Reading a nanobody interface with a bacterial cysteine methyltransferase

The target, a bacterial cysteine methyltransferase or possibly one domain of it: MPVSEKQYQERVYEIVRKIPEGKVMTYGQIAEILGQGYTPRTVGYVMNASNTDDVPWQRVINAKGGCSTAKITMIVDLQQNLLEDEGIEFNESGYCDLDVYRWYPEGYEEEDDEQPTLFGS

The starting nanobody: QVQLVESGGGLVQPGGSLRLSCVDSRSFLNANFRNWYRQAPGKERELVAALLKGGRTYYADSVKGRFTISRDNAKNTVYLQMRDLKPEDTAVYYCNLSKLFPPEDSPWGQGTQVTVSS

The predicted pose of the binder on its target:
Amino acid sequence: MPVSEKQYQERVYEIVRKIPEGKVMTYGQIAEILGQGYTPRTVGYVMNASNTDDVPWQRVINAKGGCSTAKITMIVDLQQNLLEDEGIEFNESGYCDLDVYRWYPEGYEEEDDEQPTLFGS
Amino acid sequence: QVQLVESGGGLVQPGGSLRLSCVDSRSFLNANFRNWYRQAPGKERELVAALLKGGRTYYADSVKGRFTISRDNAKNTVYLQMRDLKPEDTAVYYCNLSKLFPPEDSPWGQGTQVTVSS
């Protein structure tokens, strides 16, 4: 049966709710876990629709470990501040170390990968 | 197209109260965040408060317990209620609207001056 828009969004939120405090996932990582019909961009738009009080939207970041690919908006300040309050360190360029802070749901751990993956949004 | 107009600033004594207003732009109706920032002389602009669509709020530590952000949907207006004002709250206050993805802020307006005089 086709997935309704609400079901499409909720599958993303179910993963995001499980991200522990002090950890993050990338848009691409979520898209790969969910599989067909999901891309890093569509996951990003689903996060825009997130307005339930229990979805930790701040814990989803880009493939470089940053809250934005550009540092031209003030929303980056809020998201990064929230993550810093959770204990995540960001360098001066606005990136955290994904080797330290990336979270993998059970059964989805990634081996060390020296090539770019679709996890990068 | 997007016009955010801040108002409600003024001169107030320490311990006083002010309520700032910002008319919410229709062109940003799907914004995820409604924010208040302030900029004191010689300092960088700082986030004071943010209101998410779902009603969740965030406050800078310096204003927690004294400031309240809220919205009146019927008037398309965002408010910042400031109580127990202190000289360090003196600044130009700005509102803006933000989207999470792709990240985007509304243009900055002129702001509204709040002066807490001794």
């Amino acid at each position: 049966m086709p997935v309704s828009e609400k079901q499409y969004q909720e599958r993303v939120y179910e993963i995001v709710r499980k991200i522990p405090e002090g950890k993050v996932m990338t848009y691409g990582q979520i898209a790969e876990i969910l599989g067909q019909g999901y891309t890093p961009r569509t996951v990003g738009y689903v996060m825009n629709a997130s307005n339930t009080d229990d979805v930790p939207w701040q814990r989803v970041i880009n493939a470089k470990g940053g809250c934005s690919t550009a540092k031209i908006t003030m929303i980056v300040d809020l998201q990064q501040n929230l993550l810093e309050d959770e204990g995540i360190e960001f360098n001066e360029s606005g990136y955290c170390d994904l080797d330290v802070y990336r979270w993998y749901p059970e059964g989805y751990e990634e081996e060390d990968d020296e090539q770019p993956t679709l996890f990068g949004s | 197209q997007v016009q955010l107009v801040e108002s409600g600033g003024g001169l107030v004594q320490p311990g006083g109260s002010l309520r700032l207003s910002c008319v919410d732009s229709r062109s940003f109706l799907n914004a995820n965040f409604r924010n208040w920032y302030r900029q004191a002389p010689g300092k960088e602009r700082e986030l004071v408060a943010a209101l998410l669509k779902g009603g969740r709020t965030y406050y800078a530590d310096s204003v927690k317990g004294r400031f309240t952000i809220s919205r009146d949907n019927a008037k398309n207006t965002v408010y910042l209620q400031m109580r127990d004002l202190k000289p360090e709250d003196t600044a130009v206050y700005y509102c803006n609207l933000s989207k999470l993805f792709p990240p985007e802020d509304s243009p900055w307006g002129q702001g509204t001056q709040v002066t807490v005089s001794s």

The target site combines helical residues, including Tyr27, Gly44, Tyr45, Asn48, Met74, Ile75 and Leu78, with loop residues such as Ser50, Asn51, Asp53, Trp57 and Ser68. The binder meets it with its three variable loops, CDR1 to CDR3, and some framework residues. Numbering runs sequentially along each chain, without an antibody scheme. All structures and outcomes here are computed, not measured.

The first round changes the binder's phenylalanine 101 to methionine and aspartate 105 to leucine, both in CDR3. Phe101 lies against target Tyr27, Arg41, Gly44 and Tyr45, while Asp105 touches target Thr73 and hydrogen-bonds to the Met74 backbone. All told, the variant is predicted to bind far more weakly than the starting design. No reliable pose emerges, and either change could be responsible.

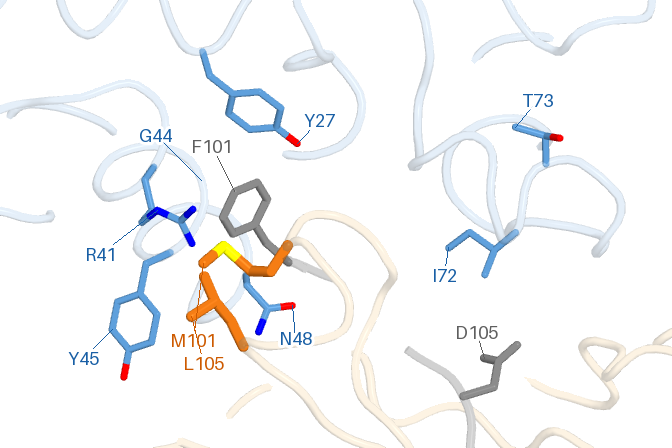
Phenylalanine 101 to methionine and aspartate 105 to leucine near target Tyr27, Tyr45 and Thr73, with old side chains gray, new ones orange and target residues blue. Dashes in these pictures mark polar contacts in a single prediction; the discussion ignores those that don't recur across predictions.

The next round changes asparagine 32 to lysine in CDR1 and aspartate 105 to valine. Asn32 contacts only target Asn48, and Asp105 sits by target Thr73 and Met74. Predicted affinity improves greatly, and both changes carry forward. Lys32 reaches target Trp57 and hydrogen-bonds to Ser50 and the Met47 backbone, while binder Asn30 and Leu100 gain backbone bonds to target Asn48. Val105 gives up aspartate's hydrogen bond but still touches target Thr73. Longer reach at 32 may help, as may removing a charge beside a greasy methionine, but the credit cannot be divided.

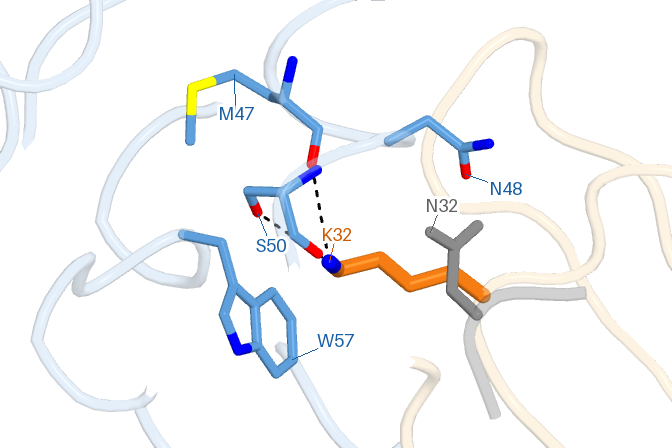
Asparagine 32 to lysine, with target Met47, Asn48, Ser50 and Trp57.

Next come lysine 32 to tyrosine and phenylalanine 101 to glutamate. Lys32 bonds around target Ser50, and Phe101 covers the target helix at Gly44. Put simply, the pair is expected to stick less tightly than the best design so far. Tyr32 keeps the packing but not the hydrogen bonds. Glu101 bonds to target Ser68 but leaves Arg41 and Tyr45, so a small charged group may be a poor substitute for the ring.

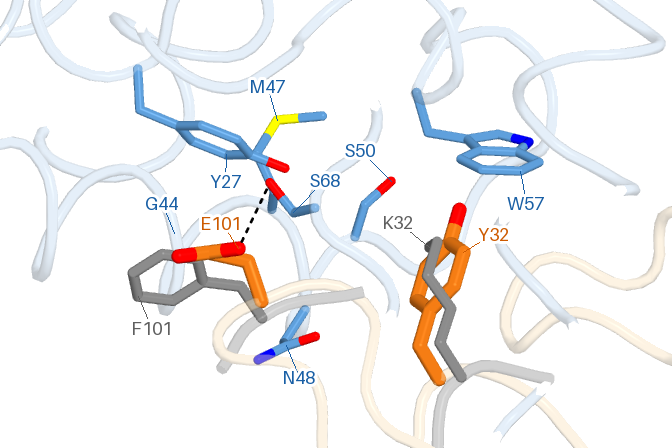
Phenylalanine 101 to glutamate and lysine 32 to tyrosine, with target Tyr27, Gly44, Ser50 and Trp57.

Another round changes phenylalanine 101 to leucine and valine 105 to lysine. Phe101 rests among target Tyr27, Gly44 and Tyr45, and Val105 against target Thr73. On this pairing, predicted binding suffers badly, with no dependable pose. Glycine leaves a hollow on a helix surface that a flat ring may fill better than leucine, though the new charge could also matter.

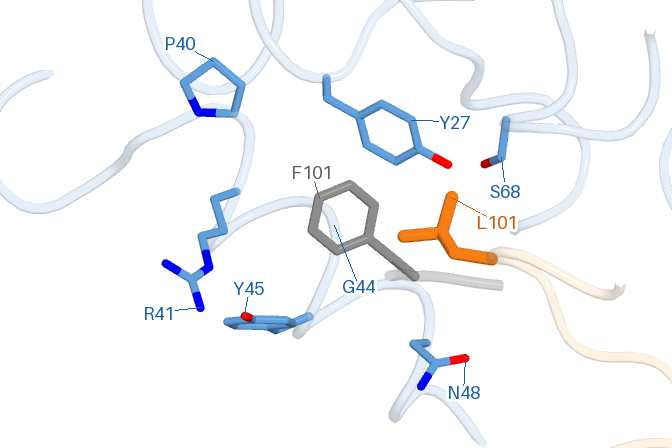
Phenylalanine 101 to leucine, with target Tyr27, Arg41, Gly44 and Tyr45.

Now lysine 32 goes back to asparagine, and lysine 53 to proline in CDR2. Lys32 spans target Met47 to Trp57, while Lys53 touches target Asn51 and bonds to the Asn48 backbone. Here the prediction is that the variant binds worse. The pose shifts, Pro53 moves onto target Trp57, and binder Asn30 and Leu100 lose their bonds to target Asn48. That loosened network may explain the drop.

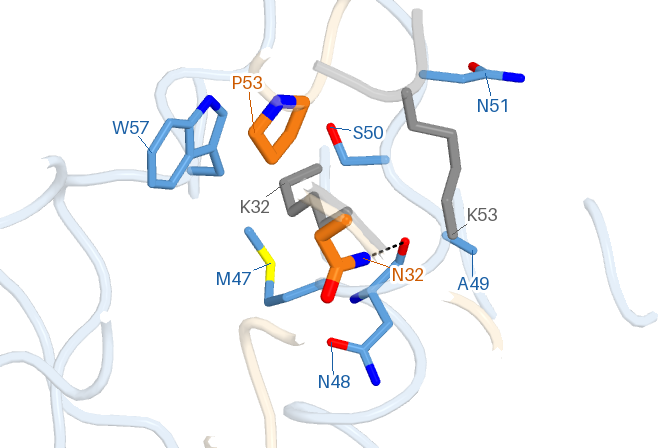
Lysine 32 to asparagine and lysine 53 to proline, with target Asn48, Ser50, Asn51 and Trp57.

The following round changes phenylalanine 33 to proline in CDR1 and phenylalanine 101 to arginine. Phe33 presses on target Trp57 and Leu78, and Phe101 on the Gly44 helix. After these changes, the binder is expected to hold far less tightly. It finds no convincing pose, plausibly because two large nonpolar contacts disappear together.

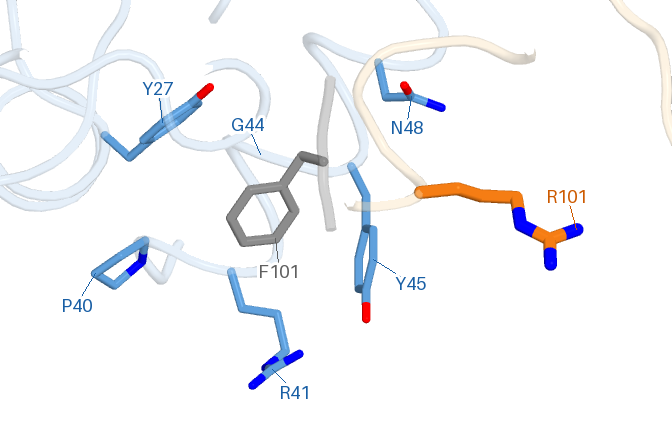
Phenylalanine 101 to arginine, laid onto the earlier pose near target Tyr27, Arg41 and Tyr45.

A single change follows, leucine 52 to arginine in CDR2, where the leucine touches only target Trp57. All told, this variant is predicted to bind more strongly, and it becomes the best design so far. Arg52 keeps that contact and adds a salt bridge to target Asp53 and a hydrogen bond to the Asn51 backbone. Binder Tyr58 also gains a bond to target Trp57. Arginine probably suits the spot because its long stem can lie along the ring while its positive tip reaches the acidic loop.

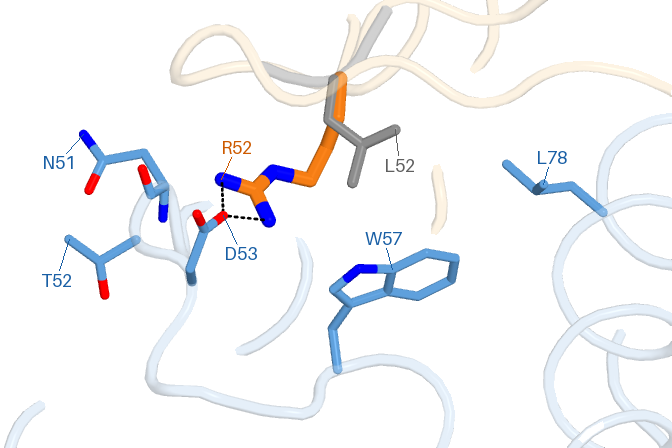
Leucine 52 to arginine, with target Asn51, Asp53 and Trp57.

Next is proline 103 to arginine in CDR3, where the proline sits against target Ser68 and Ile72. Predicted affinity is reduced. Arg103 bonds to target Gln79 and the Cys67 backbone but leaves Ile72. Added hydrogen bonds need not pay, since they replace bonds to water, and proline's stiffness may have been holding the loop in shape.

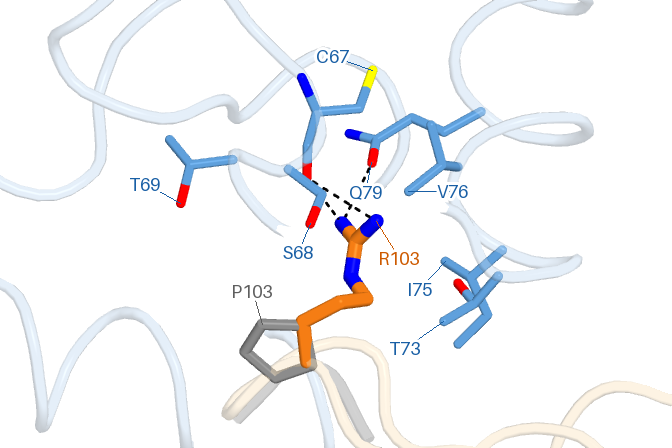
Proline 103 to arginine, with target Cys67, Ser68 and Gln79.

Then come phenylalanine 33 to leucine and, in CDR2, arginine 56 to isoleucine. Phe33 contacts target Trp57, Ile75 and Leu78, and Arg56 forms a second salt bridge to target Asp53. Put simply, the variant is modelled to stick far less tightly, without a trustworthy pose. Reduced packing, the missing charge or both could be the cause.

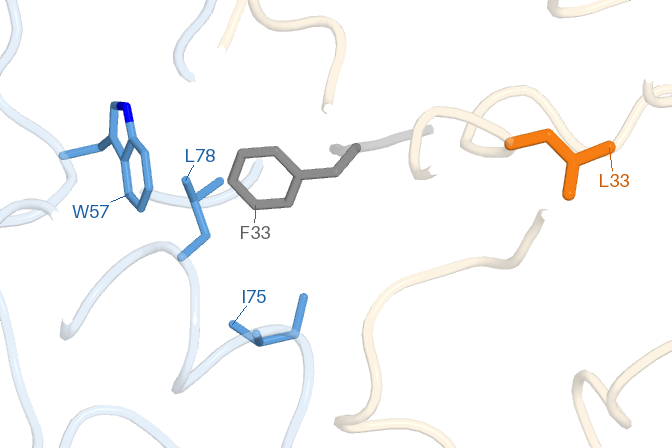
Phenylalanine 33 to leucine, laid onto the earlier pose beside target Trp57, Ile75 and Leu78.

The next round changes only lysine 32 to phenylalanine. The lysine bonds to the target backbone at Met47, Asn48 and Ser50 and rests on Asn48 and Trp57. Predicted binding is essentially unaffected, and lysine stays. Phe32 keeps the packing without those bonds, and binder Arg56 loses its salt bridge. This suggests that filling the space by target Trp57 can matter as much as hydrogen bonding here.

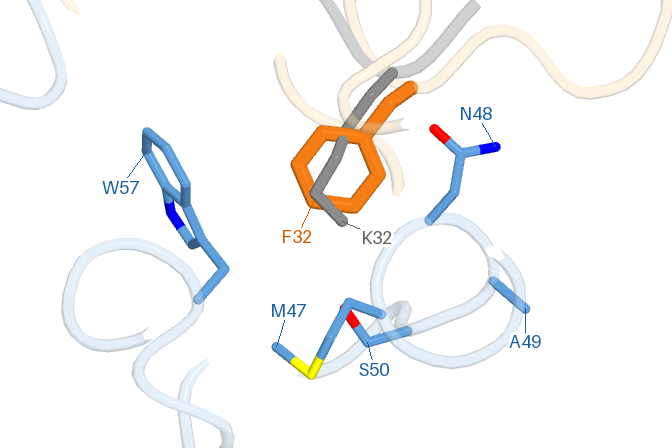
Lysine 32 to phenylalanine, with target Asn48, Ser50 and Trp57.

Now proline 102, which touches target Tyr45 from CDR3, changes to histidine. The resulting variant is predicted to bind much worse and has no reliable pose. One small contact hardly explains that, so the proline may also position the neighboring binder Phe101.

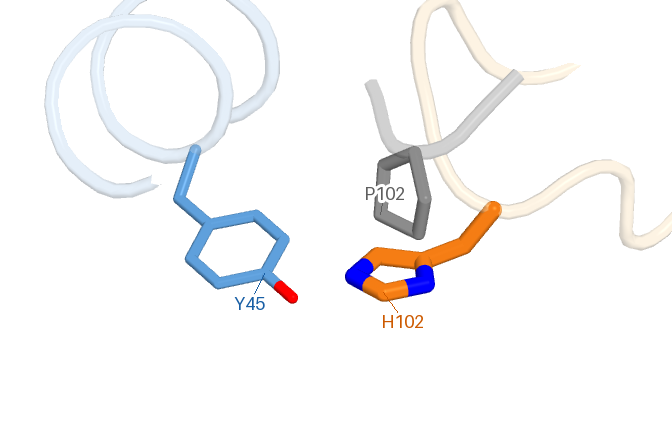
Proline 102 to histidine, beside target Tyr45.

Another round pairs phenylalanine 33 to methionine with arginine 56 to glutamate. Phe33 covers the target's Trp57, Ile75 and Leu78 patch, and Arg56 pairs with target Asp53. Following these changes, the binder is expected to bind far less tightly, and its placement is uncertain. Glutamate could repel the aspartate, and flexible methionine may fit the patch less well.

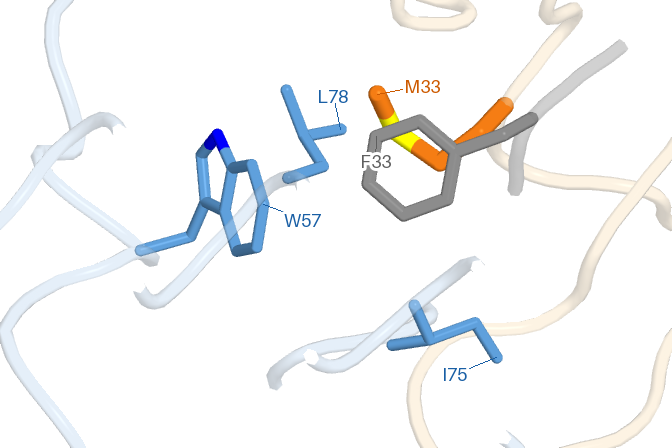
Phenylalanine 33 to methionine, with target Trp57, Ile75 and Leu78.

Next are alanine 50 to valine in CDR2 and proline 103 to alanine. Ala50 only grazes target Leu78, while Pro103 meets target Ser68 and Ile72. All told, the variant is predicted to bind far more weakly, with no settled pose. Crowding at 50 and a slacker CDR3 are both possible reasons.

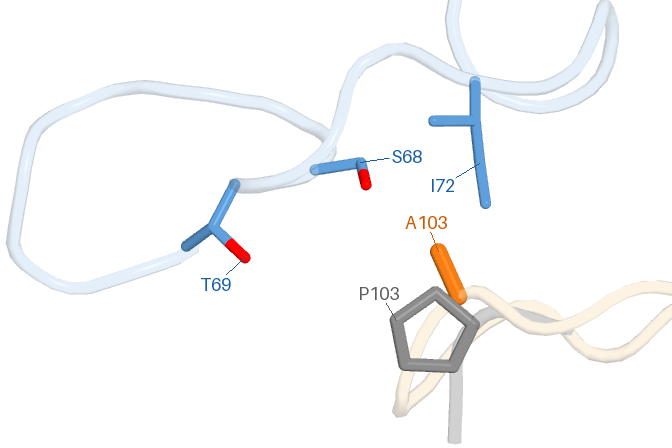
Proline 103 to alanine, with target Ser68, Thr69 and Ile72.

The following round changes arginine 52 to tyrosine. The arginine links target Asn51, Asp53 and Trp57. Computed affinity is sharply reduced. Tyr52 lies against target Trp57 and Leu78, but the salt bridge and backbone bond vanish, as does binder Tyr58's bond to target Trp57. Extra nonpolar contact apparently cannot replace those polar links.

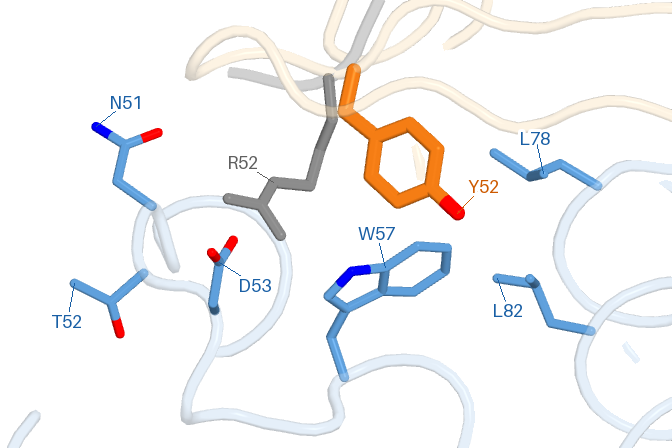
Arginine 52 to tyrosine, with target Asn51, Asp53, Trp57 and Leu78.

Then come tyrosine 58 to phenylalanine in CDR2 and proline 102 to valine. Tyr58 bonds to target Trp57 and touches Leu78 and Leu82, while Pro102 meets target Tyr45. Put simply, the pair is expected to stick far less tightly, and no credible pose results. Since replacing Pro102 alone was already costly, this says little about the tyrosine's hydroxyl.

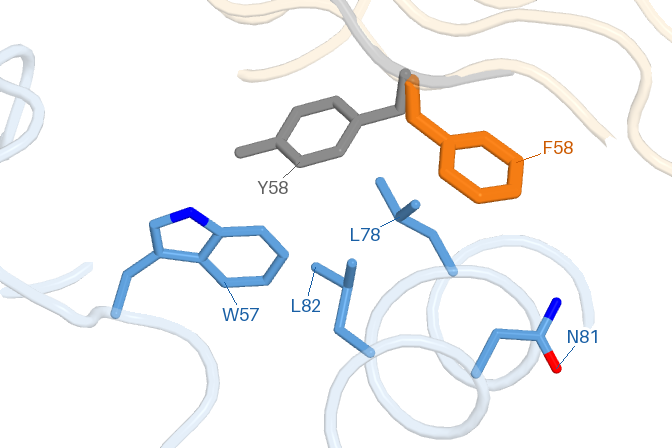
Tyrosine 58 to phenylalanine, laid onto the earlier pose near target Trp57, Leu78 and Leu82.

Now lysine 32 changes to serine and phenylalanine 101 to histidine. Lys32 reaches target Ser50 and Trp57, and Phe101 spans target Tyr27, Arg41, Gly44 and Tyr45. Here predicted binding suffers greatly. Ser32 reaches only target Asn48, and His101 bonds to target Tyr27 but leaves Arg41 and Tyr45. Binder Arg52 also loses its salt bridge. Both replacements may be too small for their sites.

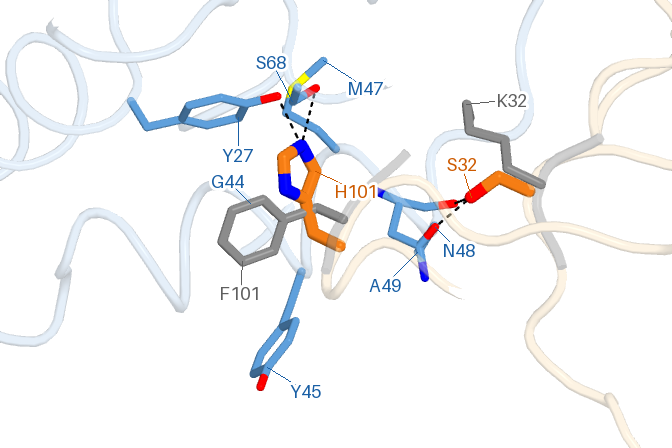
Phenylalanine 101 to histidine and lysine 32 to serine, with target Tyr27, Gly44, Tyr45 and Asn48.

A further round changes arginine 52 to glutamate and, in CDR3, serine 98 to glycine. Arg52 pairs with target Asp53, while Ser98 just brushes target Ile75. The prediction is that this variant binds much worse. Glu52 bonds to target Trp57, Gly98 makes no steady contact, and both salt bridges to target Asp53 are gone. Charge repulsion is a likely contributor, though glycine may also loosen the loop.

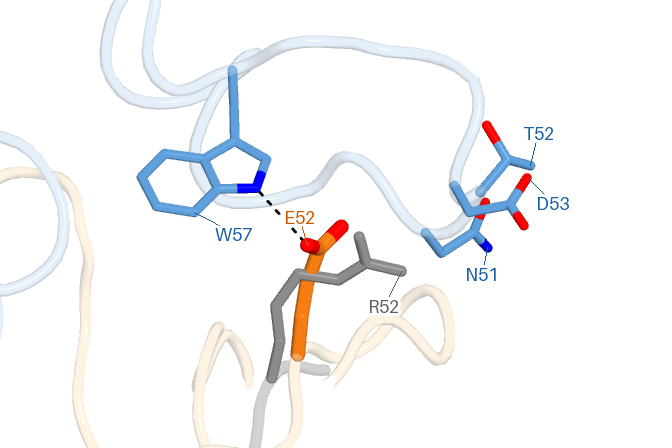
Arginine 52 to glutamate, with target Asn51, Asp53 and Trp57.

The best design overall carries asparagine 32 to lysine, leucine 52 to arginine and aspartate 105 to valine. It has a confidently modelled interface and is predicted to bind far better than the start.

Its sequence: QVQLVESGGGLVQPGGSLRLSCVDSRSFLNAKFRNWYRQAPGKERELVAALRKGGRTYYADSVKGRFTISRDNAKNTVYLQMRDLKPEDTAVYYCNLSKLFPPEVSPWGQGTQVTVSS

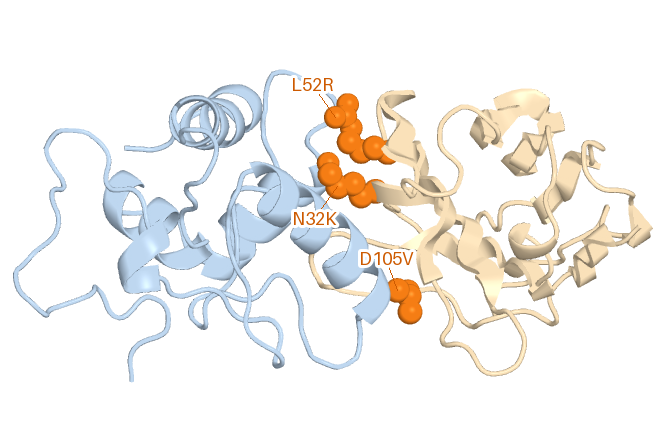
The whole final complex, with the target pale blue, the binder pale orange and side chains that differ from the start as orange spheres.

For this target, the predictions favor positive charge facing its Asp53, most clearly from arginine at binder position 52, with Arg56 alongside. They favor phenylalanine at binder 101 over the target's Gly44 helix and at 33 on its Trp57, Ile75 and Leu78 patch, although neither was changed alone. Binder 32 appears to need a side chain that reaches target Trp57, with lysine and phenylalanine both serving. Valine suits binder 105 near target Ile72 and Met74, though its own contribution is unresolved.

The predictions also favor keeping the binder's prolines at 102 and 103, its Tyr58 against target Leu78 and Leu82, and its hydrogen bonds around target Asn48. They argue against acidic residues facing target Asp53, tyrosine at binder 52, and giving up aromatic packing or loop stiffness for extra hydrogen bonds.